# An antibody Fv against an anti-sigma factor antagonist

The starting design is an antibody Fv that sits across a largely hydrophobic face of its target, an anti-sigma factor antagonist from Actinomycetota.

Target sequence: MGDGQGPAVLELEGEYDLDTVPEIDRFLRRTLGPLYHQDHLVIDLAGTTFVDSSFIAFLVRLASTLRARKRELLLVRPRGQVRKVFGIVGLANVVPVFETVEAARDSLTGGAVPVIPPAFAPAM

Starting design: VH: QVQLVQSGAEVKKPGASVKVSCETSGYTSEVLIFSWVRQAPGHGLEWMGWIFPELDMRNYAQKLQGRVTMTTDTSTSTAYMELRSLRSDDTAVYYCARRDLLQPGGEYWGQGTLVTVSS VL: DIQMTQSPSSVSASVGDRVTITCRASQGIENFLAWFQHKPGKAPKLLIYAATNLGSGVPSRFSGSGSGTDFTLTISSLQPEDFATYYCQQTYDSPWTFGQGTRLEIK

Computed backbone of the complex, before any changes:
């Protein structure tokens, strides 16, 4: 329900690495409560300027936690360095990536199907 | 040193099933993707599908939908590919491959498993 | 399905030669292109990922270039161990199709 508005959207700004990734979980717990894993989650990366492997590992772990409750992690608008890293590792094949928040929301109601963005398929 | 060791060659009759195993050594992260690729005699490589166990995700080539199942067993560090309702044109060498999502240049392949389907 | 077309189908070359193999996709795939080396009786080996990045442990004489629809694998100075069949593979859209292969032979 809250359902009818679609999932919460987390906008990430700036750089995320080993030192700053833990702040994301704290922010989610503060903003959405300690049970935020019980609903679908959209992460908007348009303002994210740098990520490393610790951020990628965090996203996979978060996706795993959500899927244990039959919920999805959806990623939107990776740009610049982030887009390149996602493409190199092939993240879009395992965590859905969309070009708009609207497309991500639509995917949850049987509307839009994730299209692998040109920059995000794995080598295999 | 990562190694992938596949099960031995198999001879099957049409209509049977085959299950090829691929045991990986050298512990790595939980973000492993396993892929299966085959090569029929005189042909090139053909992608069959992949499995990402961490997210319980699978993606199969459309032509194999309904006939293929890819699984893993974490207690034995083994990936499996089962192909059912075998036909003579399924005769091929079957390869497994493993990639760590966090180390994309490090992709390792098994030695291959010959499956022969003949009456 | 995205079709991958390699050229040439085979090439005959001598040790020390510069060898170029091309791969064309039937639609744009940006940089979602890998190159593999495959020798009879052995497992395929990743050479290049994301069109231009060298795989782990791959000699620097191998390089990849291109984006969109046209891609090139280059071996700058051919060595005896480079005689093999080479495949490109797109990973843009399922199924992740391979090219038909290019056989590199000793002249």
């Amino acid at each position: 329900m809250g359902d009818g508005q679609g999932p919460a959207v987390l906008e990430l700004e700036g750089e995320y690495d080993l030192d700053t990734v833990p702040e994301i979980d704290r922010f989610l717990r503060r903003t959405l409560g300690p049970l935020y894993h019980q609903d679908h989650l959209v992460i908007d990366l348009a303002g994210t300027t740098f990520v490393d492997s610790s951020f990628i590992a965090f996203l996979v772990r978060l996706a795993s936690t959500l899927r244990a409750r039959k919920r999805e992690l959806l990623l939107v608008r990776p740009r610049g360095q982030v887009r390149k890293v996602f493409g190199i590792v092939g993240l879009a094949n395992v965590v859905p990536v969309f070009e708009t928040v609207e497309a991500a929301r639509d995917s949850l109601t049987g509307g839009a199907v994730p299209v692998i963005p040109p920059a995000f398929a794995p080598a295999m | 040193q990562v190694q992938l060791v596949q099960s031995g060659a198999e001879v099957k009759k049409p209509g049977a099933s085959v299950k090829v195993s691929c045991e990986t050594s050298g512990y790595t992260s939980e973000v492993l993707i396993f892929s299966w690729v085959r090569q029929a005699p005189g042909h090139g490589l053909e992608w069959m599908g992949w499995i990402f166990p961490e997210l319980d995700m699978r993606n199969y080539a459309q032509k194999l939908q309904g006939r293929v199942t890819m699984t893993t067993d974490t207690s034995t560090s083994t990936a499996y590919m089962e192909l059912r309702s075998l036909r003579s044109d399924d005769t091929a060498v079957y390869y497994c491959a493993r990639r760590d999502l966090l180390q994309p240049g490090g992709e390792y392949w098994g030695q291959g498993t010959l499956v022969t389907v003949s009456s | 399905d995205i079709q991958m077309t390699q050229s040439p189908s085979s090439v005959s070359a001598s040790v020390g030669d510069r060898v170029t193999i091309t791969c064309r996709a039937s639609q744009g795939i940006e940089n979602f292109l890998a190159w593999f080396q495959h020798k009879p009786g052995k497992a395929p080996k990743l050479l290049i990922y994301a069109a231009t990045n060298l795989g782990s442990g791959v000699p620097s004489r191998f390089s990849g270039s291109g984006s969109g629809t046209d891609f090139t694998l280059t071996i700058s100075s051919l060595q005896p161990e480079d005689f093999a069949t080479y495949y490109c593979q797109q990973t843009y859209d399922s199924p992740w199709t391979f090219g038909q292969g290019t056989r590199l032979e000793i002249k």

Numbering runs sequentially along each chain. Binder residues are marked VH or VL, and unmarked residues belong to the target. All structures and outcomes here are computed, with no measured affinities behind them.

CDR-H2 lies along the helix carrying Val60, Ser64 and Arg67, and reaches across to Val94. CDR-H3 covers Ile56, Ile88 and Val89, while VL meets Ile88, Asn93 and the loop around Pro118. Each step makes one or two replacements in the template, meaning the best design so far, and is judged against it.

## CDR-H2, CDR-H3 and the hydrophobic face

What does VH Leu55Val + VL Ala50Val do? VH Leu55 rests against Ala63, Ser64, Arg67 and Val94, with a backbone hydrogen bond to Arg67, and VL Ala50 touches Ile88. The pair is predicted to bind far worse, and no reliable complex emerges. Valine may be too short at the first site or too bulky at the second, but the effects cannot be separated.

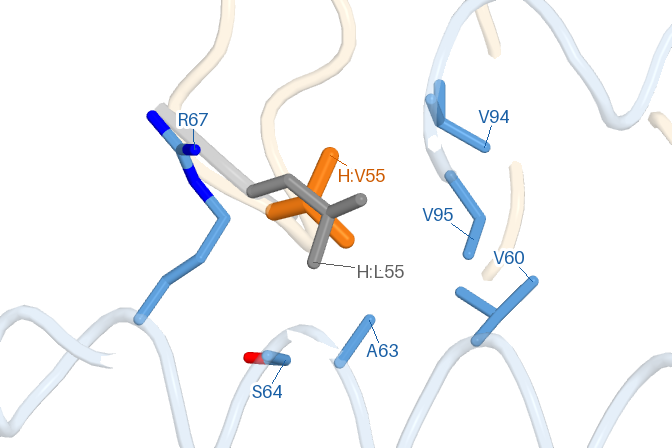
VH Leu55Val near Ala63, Ser64, Arg67 and Val94, with the old side chain gray, the new one orange and target residues blue. In every panel, a dashed line is a polar contact in that particular model; the discussion ignores those that don't recur across predictions.

How does VH Arg99Asp fare, given that the arginine hydrogen-bonds to the backbone of Val89? The calculation strongly disfavors it and finds no convincing placement for the Fv. Aspartate is short, negative and unable to donate a hydrogen bond, so it probably makes a poor partner for a backbone carbonyl.

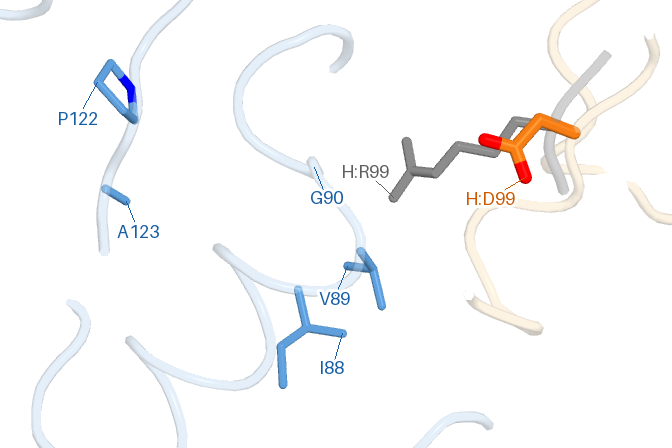
VH Arg99Asp beside Ile88, Val89 and Gly90.

What about VH Glu54Ile, where the glutamate touches Ser64 and hydrogen-bonds to it? This is a predicted gain, and it enters the template. The isoleucine leans on Val60 and makes a backbone hydrogen bond to Ser64. It likely helps by adding nonpolar contact while keeping a polar link to the helix.

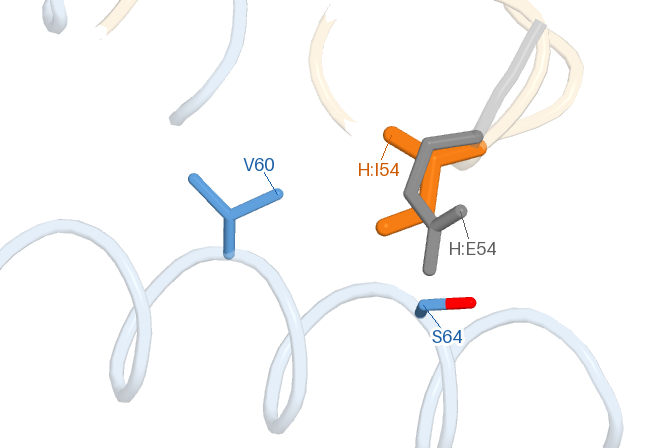
VH Glu54Ile with Val60 and Ser64.

Next is VH Leu101Tyr: what happens when the old leucine only grazes Ile56, Val60, Val89, Gly90, Leu91 and Val94? Binding is predicted to be greatly impaired, and the binding mode becomes uncertain. Light contacts need not mean spare room, and this nonpolar hollow may not accommodate a large ring with a hydroxyl.

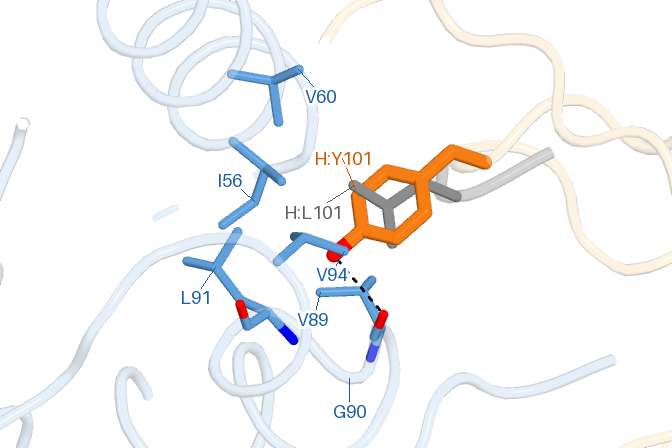
VH Leu101Tyr among Ile56, Val60, Val89, Leu91 and Val94.

What comes of VH Arg99Asn, a neutral replacement for the arginine bonded to the Val89 backbone? It is predicted to bind worse. The asparagine finds no lasting partner and the Fv shifts, bringing VH Leu102 against Ser53 but breaking a backbone hydrogen bond between VL Thr91 and Asn93. Asparagine can donate hydrogen bonds, but probably lacks the reach.

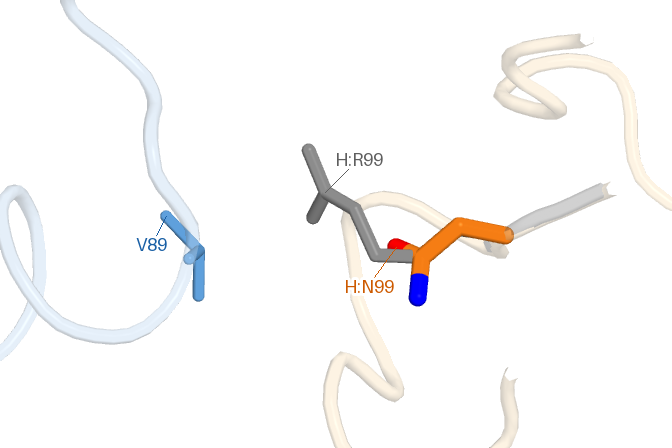
VH Arg99Asn near Val89.

## Around Arg61, Ser64 and Arg67

What is the effect of VH Glu30Arg + VL Tyr49His? In the template, the glutamate forms a salt bridge with Arg61 and the tyrosine lies against Ile88. The result is a large predicted loss. The new arginine holds no steady contact and the histidine only brushes Ile88, although VH Leu102 picks up Ala57. The charge reversal and the smaller ring could each contribute.

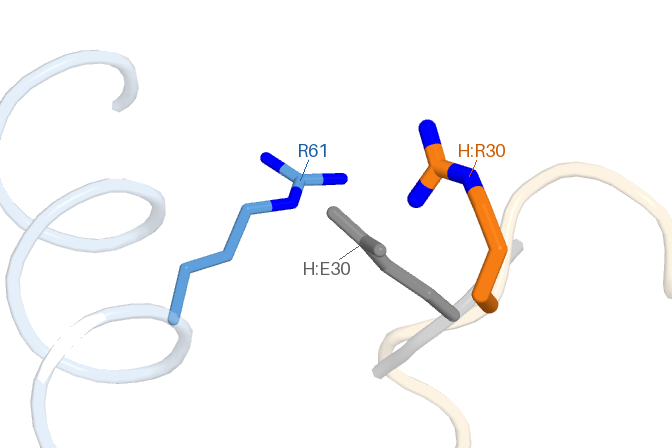
VH Glu30Arg near Arg61.

Where does VH Leu55Pro lead, replacing the leucine that contacts Ala63, Ser64 and Val94 and makes a backbone hydrogen bond to Arg67? It is predicted to be very harmful, leaving no trustworthy arrangement of the complex. Proline lacks leucine's reach and constrains the backbone, so it may disturb both the packing and the shape of the loop.

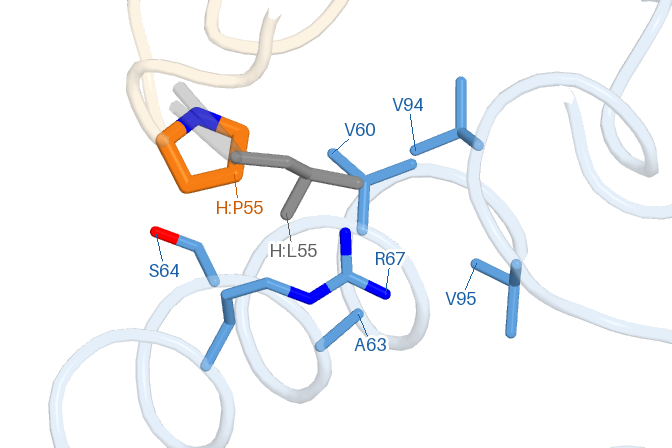
VH Leu55Pro near Ala63, Ser64, Arg67 and Val94.

How does VH Ile54Leu + VL Trp96His compare? The isoleucine contacts Val60 and has its backbone bond to Ser64, while the tryptophan touches Asn93. The calculation disfavors the pair. Leucine touches Val60 and Ser64 without the hydrogen bond, and the Fv moves, so that the histidine contacts Met124 and bonds to its backbone. Other contacts form with Met124 and Phe120, but VL Glu30 loses a salt bridge to Arg83, and VL Thr91 its bond to Asn93. The new contacts apparently do not make up for the old, and either replacement could be responsible.

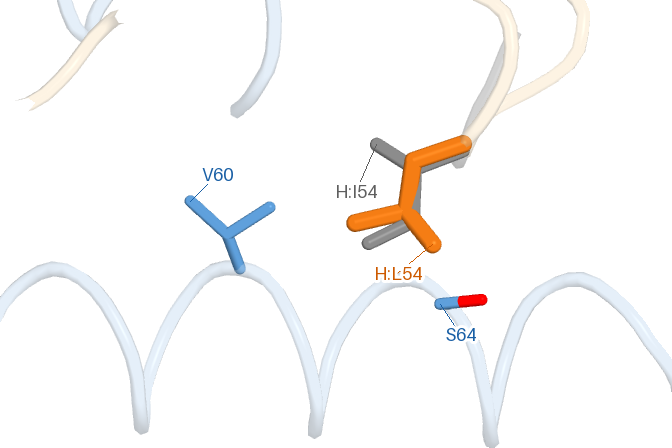
VH Ile54Leu with Val60 and Ser64.

And VH Met57Lys, where the methionine lies against Arg67 and Val94? It is predicted to improve binding and is carried forward. The lysine still runs alongside Arg67 and adds a hydrogen bond to the Val94 backbone. That bond plausibly outweighs the cost of bringing two positive charges close together.

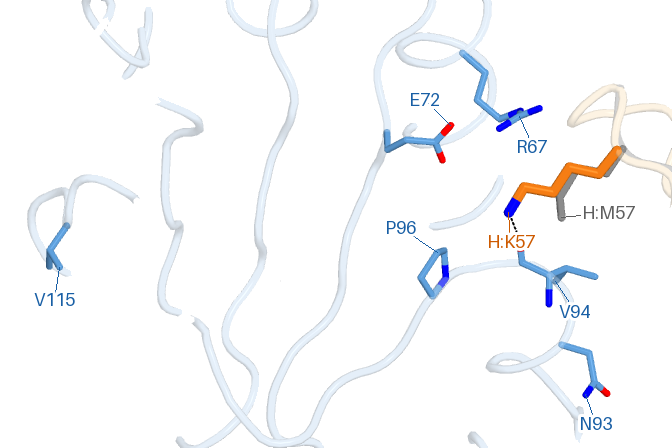
VH Met57Lys near Arg67, Asn93, Val94 and Pro96.

## CDR-H3 and the neighboring loops

What follows from VH Ile54Trp + VH Leu101Thr? The isoleucine contacts Val60 and bonds to Ser64, and the leucine now sits against Val89 and Val94. This design is predicted to bind much worse, with no dependable docking. Tryptophan might crowd the helix, or the small, polar threonine might leave the hollow underfilled.

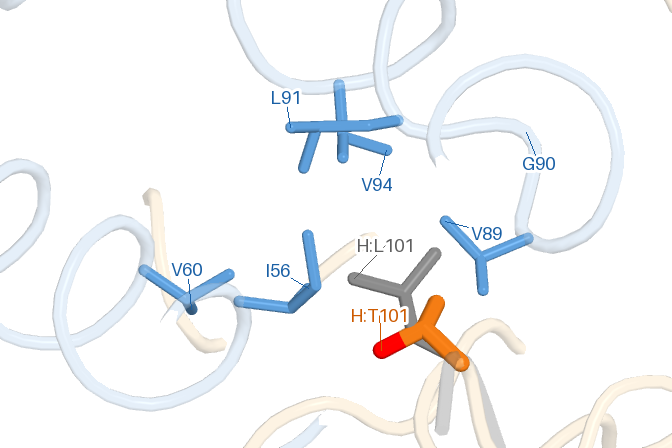
VH Leu101Thr, with the variant laid onto the earlier design's pose, near Val60, Val89 and Val94.

How does VH Arg99Tyr turn out, with a ring replacing the arginine that bonds to the Val89 backbone? It is a predicted loss. Tyrosine makes a hydrogen bond to the same backbone, but the Fv shifts, with VH Leu102 meeting Ala57 and VL Phe32 meeting Ala119. Taken with aspartate and asparagine, this suggests that arginine's charge or flexible length matters as well as the bond.

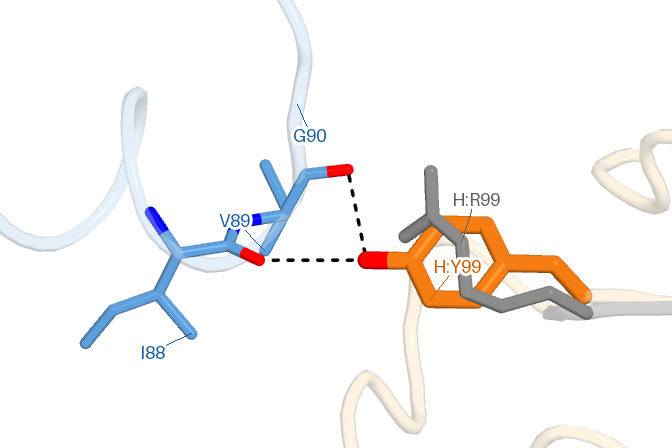
VH Arg99Tyr near Ile88, Val89 and Gly90, with the old binder laid onto the new pose.

What does VL Asn31Leu change, at a position with no regular target contact? It is predicted to be harmless but no real help, so the template stays. The leucine also stays clear of the target, which probably explains the tie. Contacts appear elsewhere with Asn93, Val94 and Ala119, without a net benefit.

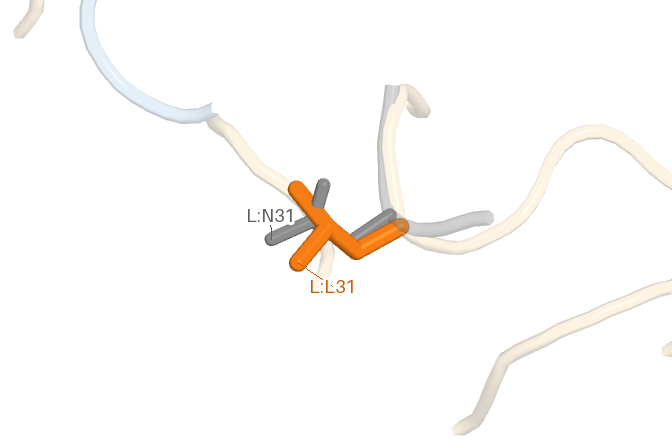
VL Asn31Leu, with the old binder laid onto the new pose and no target residue close enough to draw.

What happens with VH Leu102Gly, where the leucine touches Ile56? The predicted loss is large, and the complex cannot be modelled with confidence. Glycine removes the nonpolar contact and may also loosen CDR-H3, which carries several other interface residues.

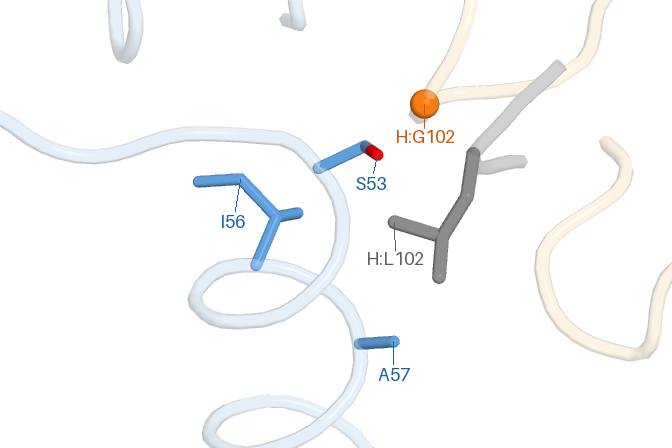
VH Leu102Gly near Ser53, Ile56 and Ala57.

What about VH Val31Phe + VL Asn53His? The valine touches Val60, and the asparagine has no consistent contact. The pair is favored by the calculation and becomes the template. Phenylalanine spreads over Ala57, Val60 and Arg61, while histidine reaches Ile88. Both rings seem to extend the covered surface, though neither can be credited alone.

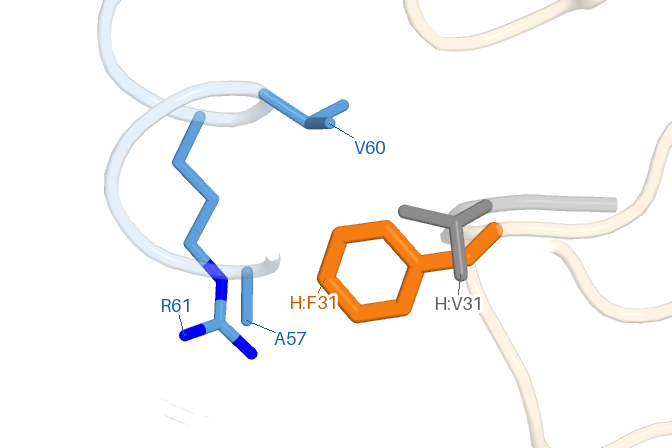
VH Val31Phe near Ala57, Val60 and Arg61, with the old binder laid onto the new pose.

## The whole interface

The best design combines VH Val31Phe + VH Glu54Ile + VH Met57Lys + VL Asn53His. It is predicted to bind far better than the start, and its interface is modelled with confidence.

Final design: VH: QVQLVQSGAEVKKPGASVKVSCETSGYTSEFLIFSWVRQAPGHGLEWMGWIFPILDKRNYAQKLQGRVTMTTDTSTSTAYMELRSLRSDDTAVYYCARRDLLQPGGEYWGQGTLVTVSS VL: DIQMTQSPSSVSASVGDRVTITCRASQGIENFLAWFQHKPGKAPKLLIYAATHLGSGVPSRFSGSGSGTDFTLTISSLQPEDFATYYCQQTYDSPWTFGQGTRLEIK

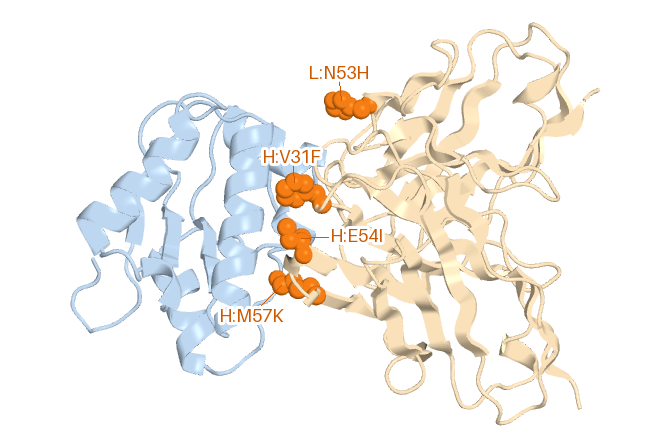
The final complex, with the target pale blue, the binder pale orange and side chains that differ from the start as orange spheres.

The predictions favor nonpolar cover over Ile56, Val60, Val89 and Val94, supplied by VH Phe52, Ile54 and the leucines at VH 55, 101 and 102. Rings at VH 31 and VL 53 are favored as a pair, widening that cover along the helix and over Ile88.

The preferred polar side chains are long enough to reach the target's backbone: VH Arg99 to Val89 and VH Lys57 to Val94. The best design also keeps VH Glu30 opposite Arg61, and VL Tyr49 and Trp96, although these were only replaced in pairs.

The calculations argue against proline at VH 55, tyrosine at VH 101, glycine at VH 102, and aspartate, asparagine or tyrosine at VH 99. They show no benefit from a hydrophobic side chain that misses the target, as at VL 31.